# Fitting a nanobody to a GRAM domain-containing protein

We start with a 121-residue nanobody that sits across a helix near the C-terminal end of its target, a GRAM domain-containing protein from Methanomicrobiales. Every structure and binding outcome here is computed, not measured.

Target: MESLQEDEQIIVQDTGKSDFFGKGTLYLTTRRLVFEVGEGGLLSRSTETRIDQPVESISSFSAAGRRILVVHFEGNMEPSTLHIDNPEKWETAIRSVMVMSGGT

Starting nanobody: QVQLVESGGGLVQAGGSLRLSCAASGYTSEKYVFGWFRQAPGKEREGVAAMGDDPEFTLYADSVKGRFTISRDKGKNTVYLQMDSLKPEDTATYYCAAQRVKSKGLRPLQWGQGTQVTVSS

Predicted complex (target, then binder):
Amino acid sequence: MESLQEDEQIIVQDTGKSDFFGKGTLYLTTRRLVFEVGEGGLLSRSTETRIDQPVESISSFSAAGRRILVVHFEGNMEPSTLHIDNPEKWETAIRSVMVMSGGT
Amino acid sequence: QVQLVESGGGLVQAGGSLRLSCAASGYTSEKYVFGWFRQAPGKEREGVAAMGDDPEFTLYADSVKGRFTISRDKGKNTVYLQMDSLKPEDTATYYCAAQRVKSKGLRPLQWGQGTQVTVSS
């Protein structure tokens, strides 16, 4: 993930799978949730960002069992369904970012 | 509903240390995230550190990284903020808060009375 903003830090990252976009890497940063498709390698030209949403736009998120994280974003009709290890870890991480910003 | 009471504030010289405590009660069986916040006179309240039930998830404000450590004693339902290498700009009222991991999106935090930390130069 090369497009980090100043003062933005990656909190959690892991490989996963989106039902719509296929295999990729999920990132939670201090500011946003990002899903990129395209695997890194010496010959890789670029990754493609398929989800890039500020944490404030997350209207709900939940672990749905069997290593599934379901995330709803404001303005989107359908949730994003992500297959990822330890979805409860992602729930806690997302809440932690929200709590850190809750004083402002 | 979780109830939180802060303690451990005081007056300390620059370079000194303090340990703040946050006693928690009223837990349910759900998982929580805990946070420390501070507000200096004339400034907005800011997040200082946050952690979940597992220590793997700790977040710190840039201004305190390497000097402050958030921790938790699960057996005592107590959250701590160890503050080392204190600076005058750390002077503030410090608050703790908790929020359930599972809930809808962003939610306002509720605050207690806080504990005063004053760092003299």
């Amino acid at each position: 993930m090369e497009s980090l903003q100043e003062d933005e830090q990656i909190i959690v990252q892991d490989t996963g799978k989106s039902d719509f976009f296929g295999k990729g890497t999920l990132y939670l940063t201090t500011r946003r949730l990002v899903f990129e498709v395209g695997e890194g390698g010496l010959l890789s030209r670029s990754t493609e960002t398929r989800i890039d949403q500020p944490v404030e736009s997350i209207s709900s998120f939940s672990a749905a069992g069997r290593r599934i994280l379901v995330v709803h974003f404001e303005g989107n009709m359908e949730p994003s369904t992500l297959h990822i290890d330890n979805p409860e870890k992602w729930e806690t991480a997302i809440r932690s970012v929200m709590v850190m910003s809750g004083g402002t | 509903q979780v109830q939180l009471v802060e303690s451990g504030g005081g007056l300390v010289q620059a370079g000194g240390s303090l340990r703040l405590s946050c006693a928690a009660s009223g837990y349910t069986s759900e998982k929580y995230v805990f946070g420390w916040f501070r507000q200096a006179p004339g400034k907005e309240r800011e997040g200082v550190a946050a952690m979940g039930d597992d220590p793997e998830f700790t977040l710190y404000a840039d201004s305190v990284k390497g000097r402050f450590t958030i921790s938790r004693d699960k057996g005592k339902n107590t959250v701590y903020l160890q503050m080392d290498s204190l600076k005058p700009e750390d002077t503030a009222t410090y608050y703790c808060a908790a929020q359930r991991v599972k809930s809808k999106g962003l939610r306002p935090l509720q605050w207690g009375q806080g504990t005063q930390v004053t760092v003299s130069s």

Numbering runs sequentially along each chain, without an antibody scheme, and residues are the binder's unless marked as the target's. Val33, Phe37, Ala50, Phe57 and Leu59 lay a nonpolar surface along the helix, from target Lys89 to Met100. CDR3 surrounds target Arg95 with hydrogen bonds, mostly from its backbone.

## 1. S103K

What does S103K do to binding? It is predicted to impair it, so the starting design remains the parent, our best so far. Ser103 hydrogen-bonds to target Arg95 through both side chain and backbone. Lysine keeps only the backbone bond, and Lys104 loses its own. A positive charge beside arginine is probably unwelcome.

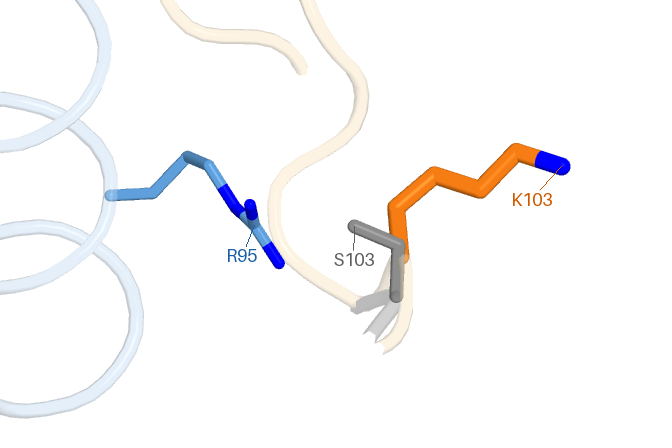
S103K beside target Arg95, with the old side chain gray, the new one orange and target residues blue. Here and below, any dashes link polar atoms that lie close in one sampled model; some don't hold up in repeat predictions, and the text doesn't count them.

## 2. F57Y

Would F57Y outcompete the parent? Plausibly not: predicted binding is about even, and the parent stays. Tyrosine loses contact with target Thr92 but still covers target Val12, Lys89 and Ala93, so the hydroxyl seems to add little.

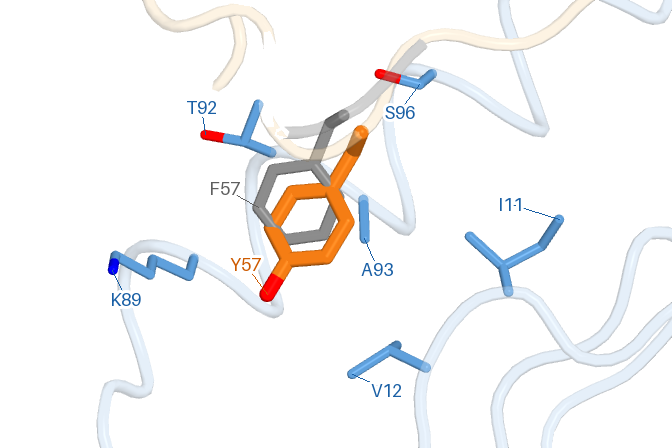
F57Y among target Val12, Lys89, Thr92 and Ala93.

## 3. F57N+V101S

How does F57N+V101S affect binding strength? Predicted strength falls sharply, and the variant cannot be placed reliably. In the parent, Phe57 covers its patch while Val101 rests against target Glu91 and Thr92. Small polar replacements presumably give up that packing, though we cannot apportion blame.

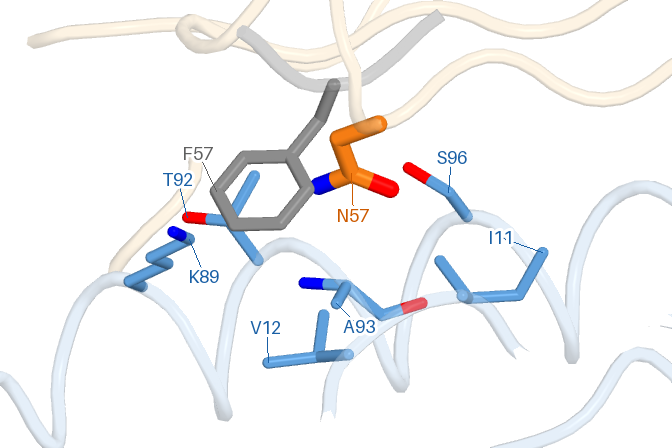
F57N with target Val12, Lys89, Thr92 and Ala93.

## 4. G35R

Is the G35R version a better binder? No, it is predicted to be far poorer, with no dependable binding geometry. Gly35 only grazes target Val99, and there is probably no room here for a long, charged side chain.

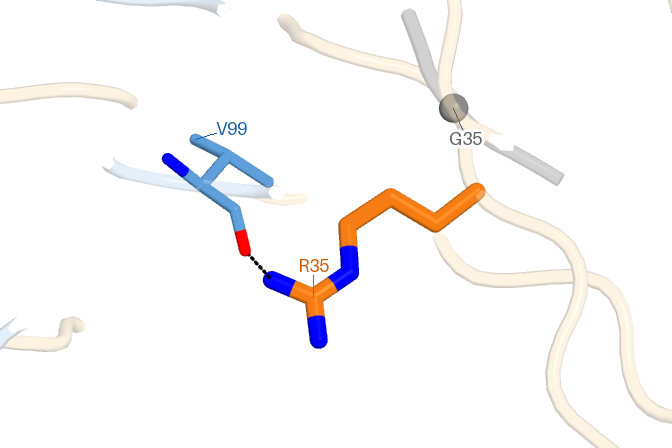
G35R beside target Val99.

## 5. V101Q

Is V101Q stronger or weaker than the parent? Much weaker, by prediction. No trustworthy complex emerges, so we have no new contacts to inspect. Valine's compact, nonpolar fit against target Glu91 and Thr92 may be hard for flexible, polar glutamine to reproduce.

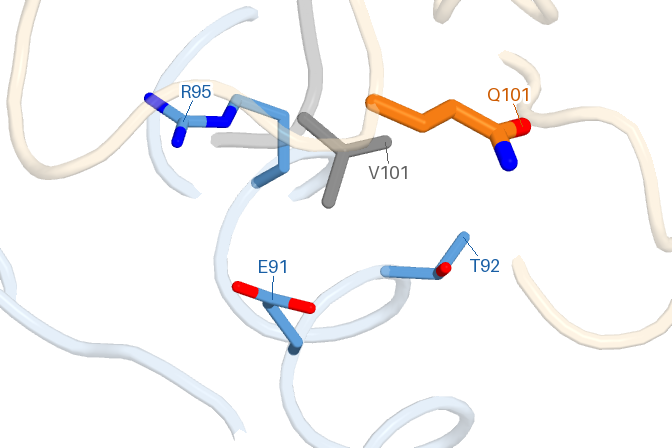
V101Q with target Glu91, Thr92 and Arg95.

## 6. F57Q+R100H

Could F57Q+R100H boost binding? No, it is expected to stay level, and we keep the parent. Of the ring's contacts, Gln57 retains only target Lys89, while His100 preserves the backbone bond to target Arg95. A new salt bridge from Lys31 to target Glu88 may offset the lost packing.

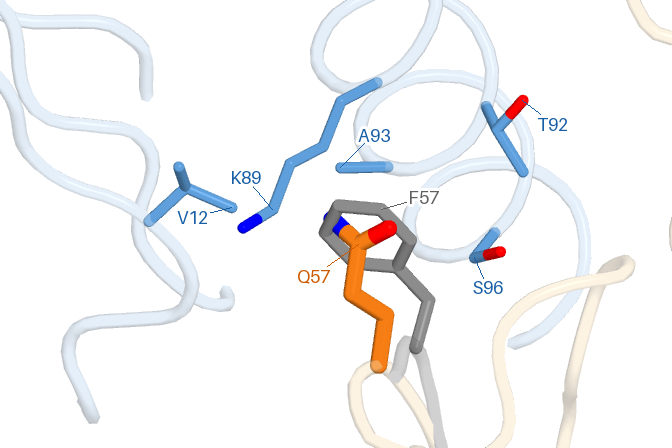
F57Q with target Val12, Lys89, Thr92 and Ala93.

## 7. V101Y

What happens to binding with V101Y? It is predicted to suffer badly, and the nanobody's placement becomes uncertain. Like glutamine, tyrosine is larger and more polar than valine, suggesting that the spot against target Glu91 and Thr92 prefers something compact and nonpolar.

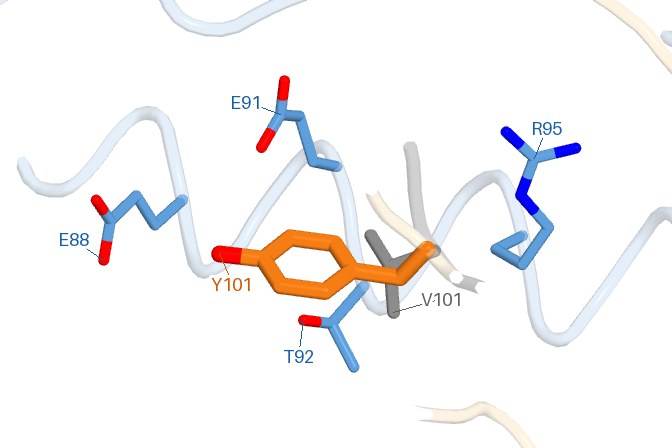
V101Y with target Glu88, Glu91, Thr92 and Arg95.

## 8. G35R+K104R

Would G35R+K104R beat the parent to the target? No, it is predicted to lose heavily, with no convincing docked arrangement. K104R conserves the charge of a residue whose backbone bonds to target Arg95. G35R already does comparable harm alone, so we learn little about Arg104.

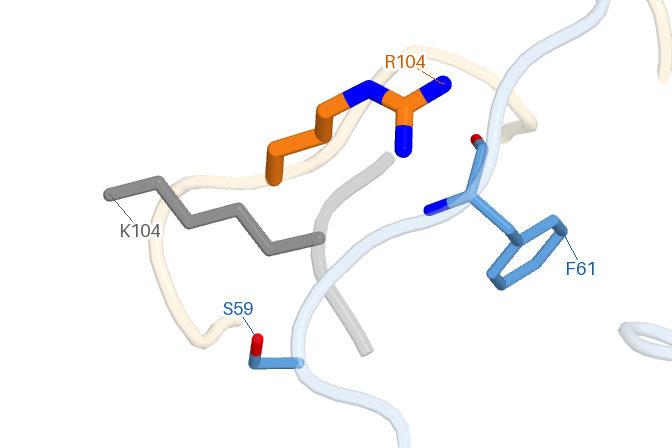
K104R near target Ser59 and Phe61, with the variant laid onto the parent's pose.

## 9. S103D

What is the impact of S103D on binding strength? Predicted strength increases, and this variant becomes the parent. Like lysine earlier, aspartate keeps the backbone bond to target Arg95 and loses serine's side-chain bond. Their opposite outcomes point to charge, with an acid better suited to arginine's neighbourhood. Meanwhile, Lys102 trades packing against target Glu91 for a salt bridge with it, and Ala50 and Leu59 lose contact with target Met100.

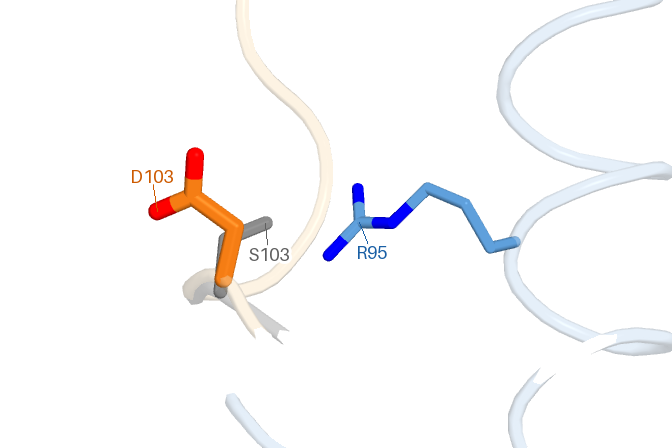
S103D beside target Arg95.

## 10. L59Y+G105L

Does L59Y+G105L make a better binder? No, a far poorer one is predicted. Tyr59 exchanges target Ser96 and Val97 for target Thr30 and Met100. Leu105 touches target Ile58, Ser59, Phe61 and Met98, but glycine's backbone bonds to target Ser59 and Arg95 vanish, as does Lys104's to that arginine. Added packing may not repay lost hydrogen bonds, though either mutation could be responsible.

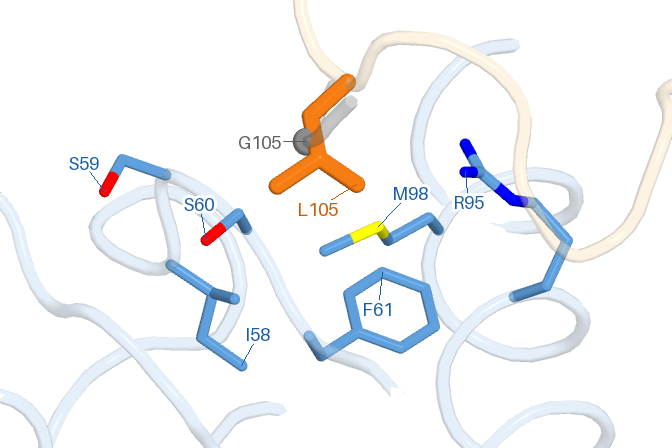
G105L among target Ile58, Ser59, Phe61, Arg95 and Met98.

## 11. K104F+L106I

Does K104F+L106I bind more strongly or more weakly? More weakly, as modelled. Lys104's backbone bond to target Arg95 goes, as does Leu106's packing around target Glu56 and Met98, and neither replacement finds a lasting partner. Gly105 loses its backbone bonds too, suggesting that this stretch of CDR3 loosens.

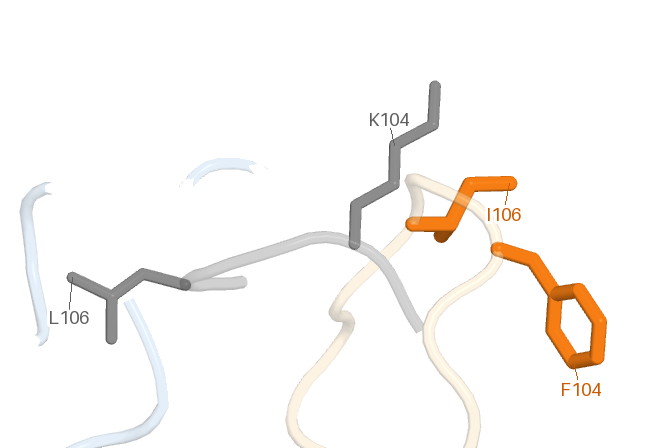
K104F+L106I, with the parent laid onto the variant's pose and no target residue near enough to draw.

## 12. G52S+D53S

Could G52S+D53S raise affinity? Yes, predicted affinity rises, and we carry both mutations forward. Ser52 only brushes target Thr92 and Ser96, and position 53 makes no lasting contact before or after. However, Pro55 now rests on target Lys89 and Thr92, and Ala50 regains target Met100. CDR2 may seat better, outweighing hydrogen bonds lost by Asp62, Lys104 and Gly105. We cannot credit either serine alone.

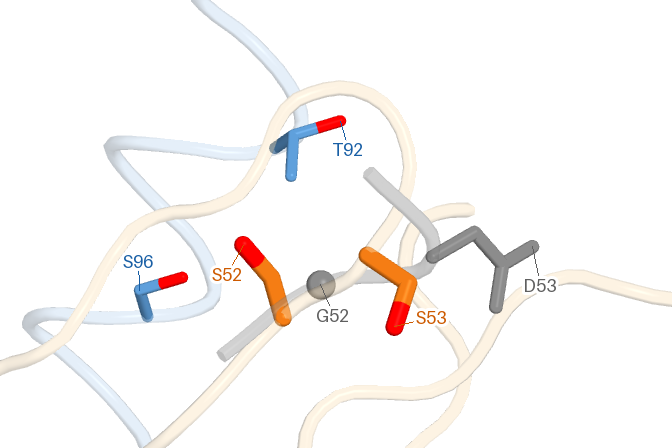
G52S+D53S near target Thr92 and Ser96.

## 13. P55L+P108I

How does binding respond to P55L+P108I? It is essentially unchanged in the prediction, so the parent stays. Leu55 gives up proline's contacts, and position 108 remains off the interface. A new salt bridge from Glu56 to target Lys89 may compensate, although Gln99 also loses its hydrogen bond to target Arg95.

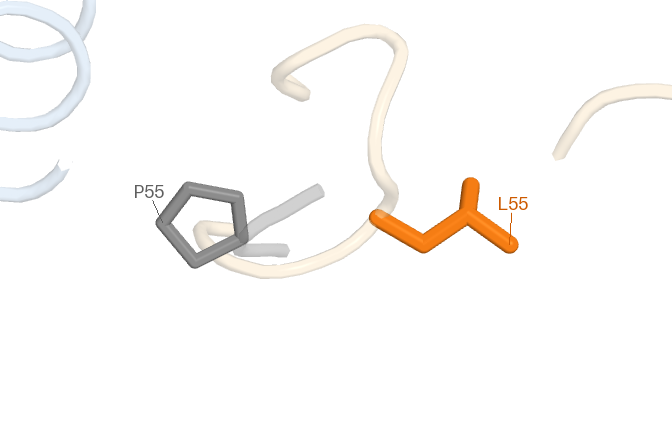
P55L, with the parent laid onto the variant's pose and no target residue near enough to draw.

## 14. L59H+Q99E

Would L59H+Q99E outcompete the parent? Plausibly not: they are modelled as evenly matched, and neither mutation is kept. His59 loses target Val97 but hydrogen-bonds to target Ser96. Glu99 lies against target Arg95 without glutamine's hydrogen bond, and Asp103 loses its backbone bond there. Another acid near this arginine apparently guarantees no gain.

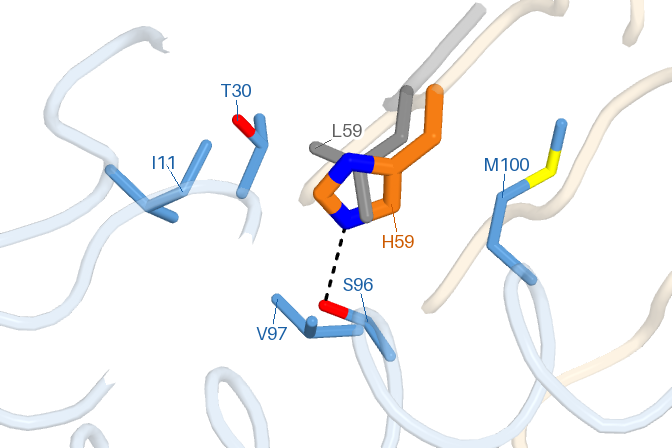
L59H among target Ile11, Ser96, Val97 and Met100.

## 15. L106A

What does L106A do to binding strength? Predicted strength is about the same, and the parent stands. Leucine leans on target Met98, whereas alanine merely skims target Ile58, Ser59 and Gly103. That leucine contact therefore seems dispensable.

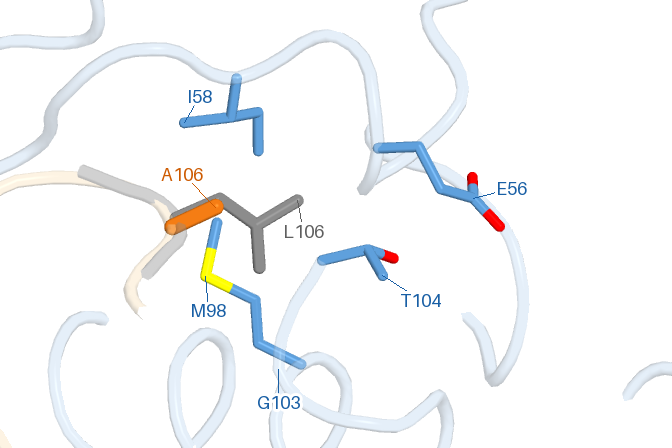
L106A with target Ile58, Met98 and Gly103.

## 16. S52T+L106V

Is the S52T+L106V version a better binder? No, it is predicted to be poorer. Thr52 meets target Thr92 more fully than serine does, and Val106 keeps target Met98 while adding target Thr104. These contacts do not explain the decline.

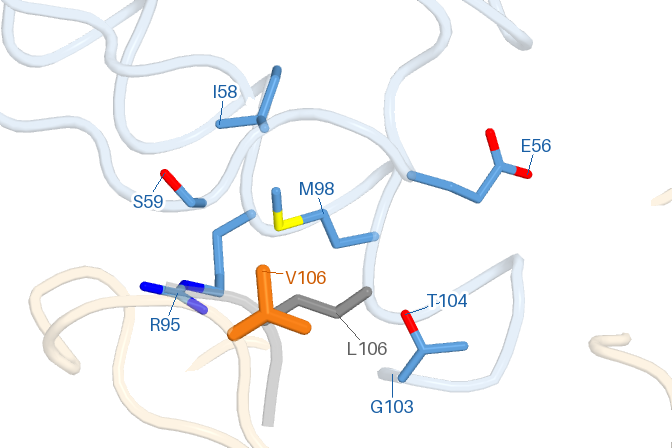
L106V with target Glu56, Met98 and Thr104.

## 17. A50M

Is A50M stronger or weaker than the parent? Much weaker, by prediction. Methionine keeps alanine's contact with target Met100 and adds target Ser96, while Leu109 gains target Val99. The contacts alone give no reason, but extra bulk may crowd the seat of the helix.

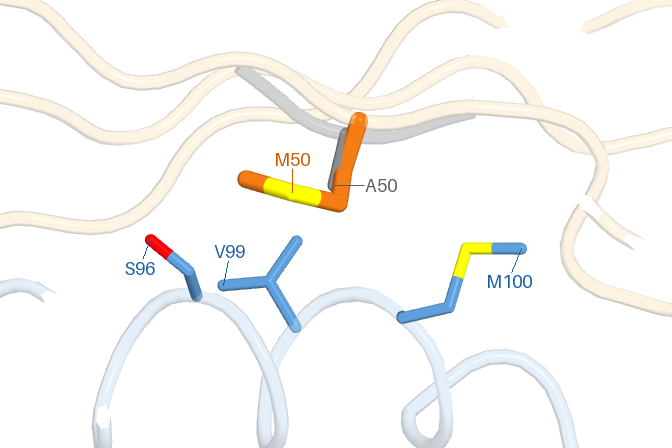
A50M against target Ser96, Val99 and Met100.

## What does this target want?

The best design is G52S+D53S+S103D, from variant 12. It is predicted to bind better than the start, with a confidently modelled interface.

Final nanobody: QVQLVESGGGLVQAGGSLRLSCAASGYTSEKYVFGWFRQAPGKEREGVAAMSSDPEFTLYADSVKGRFTISRDKGKNTVYLQMDSLKPEDTATYYCAAQRVKDKGLRPLQWGQGTQVTVSS

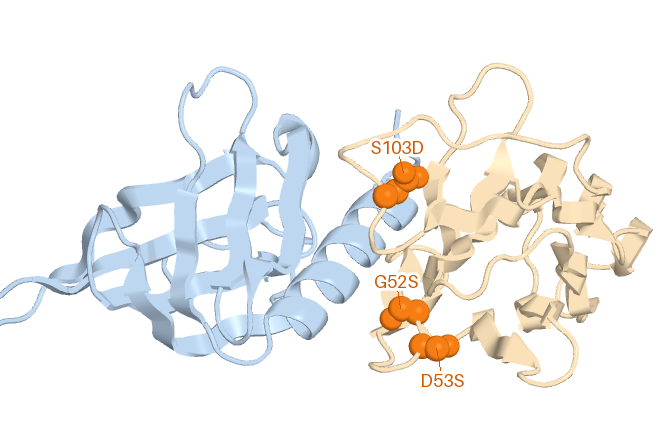
The final complex, with the target pale blue, the binder pale orange and the side chains of G52S+D53S+S103D as orange spheres.

The predictions favor a CDR3 whose backbone surrounds target Arg95, with compact, nonpolar Val101 and an acid at 103 rather than lysine. Gly105 is worth keeping, though it is never changed alone.

Along the helix, they favor nonpolar packing from Val33, Phe37 and Leu59, small residues at 35 and 50, and the serine pair at 52 and 53. Position 57 tolerates tyrosine, and 106 tolerates alanine. They argue most clearly against arginine at 35, methionine at 50, and glutamine or tyrosine at 101. On this surface, a larger side chain can add contacts and still lower predicted affinity.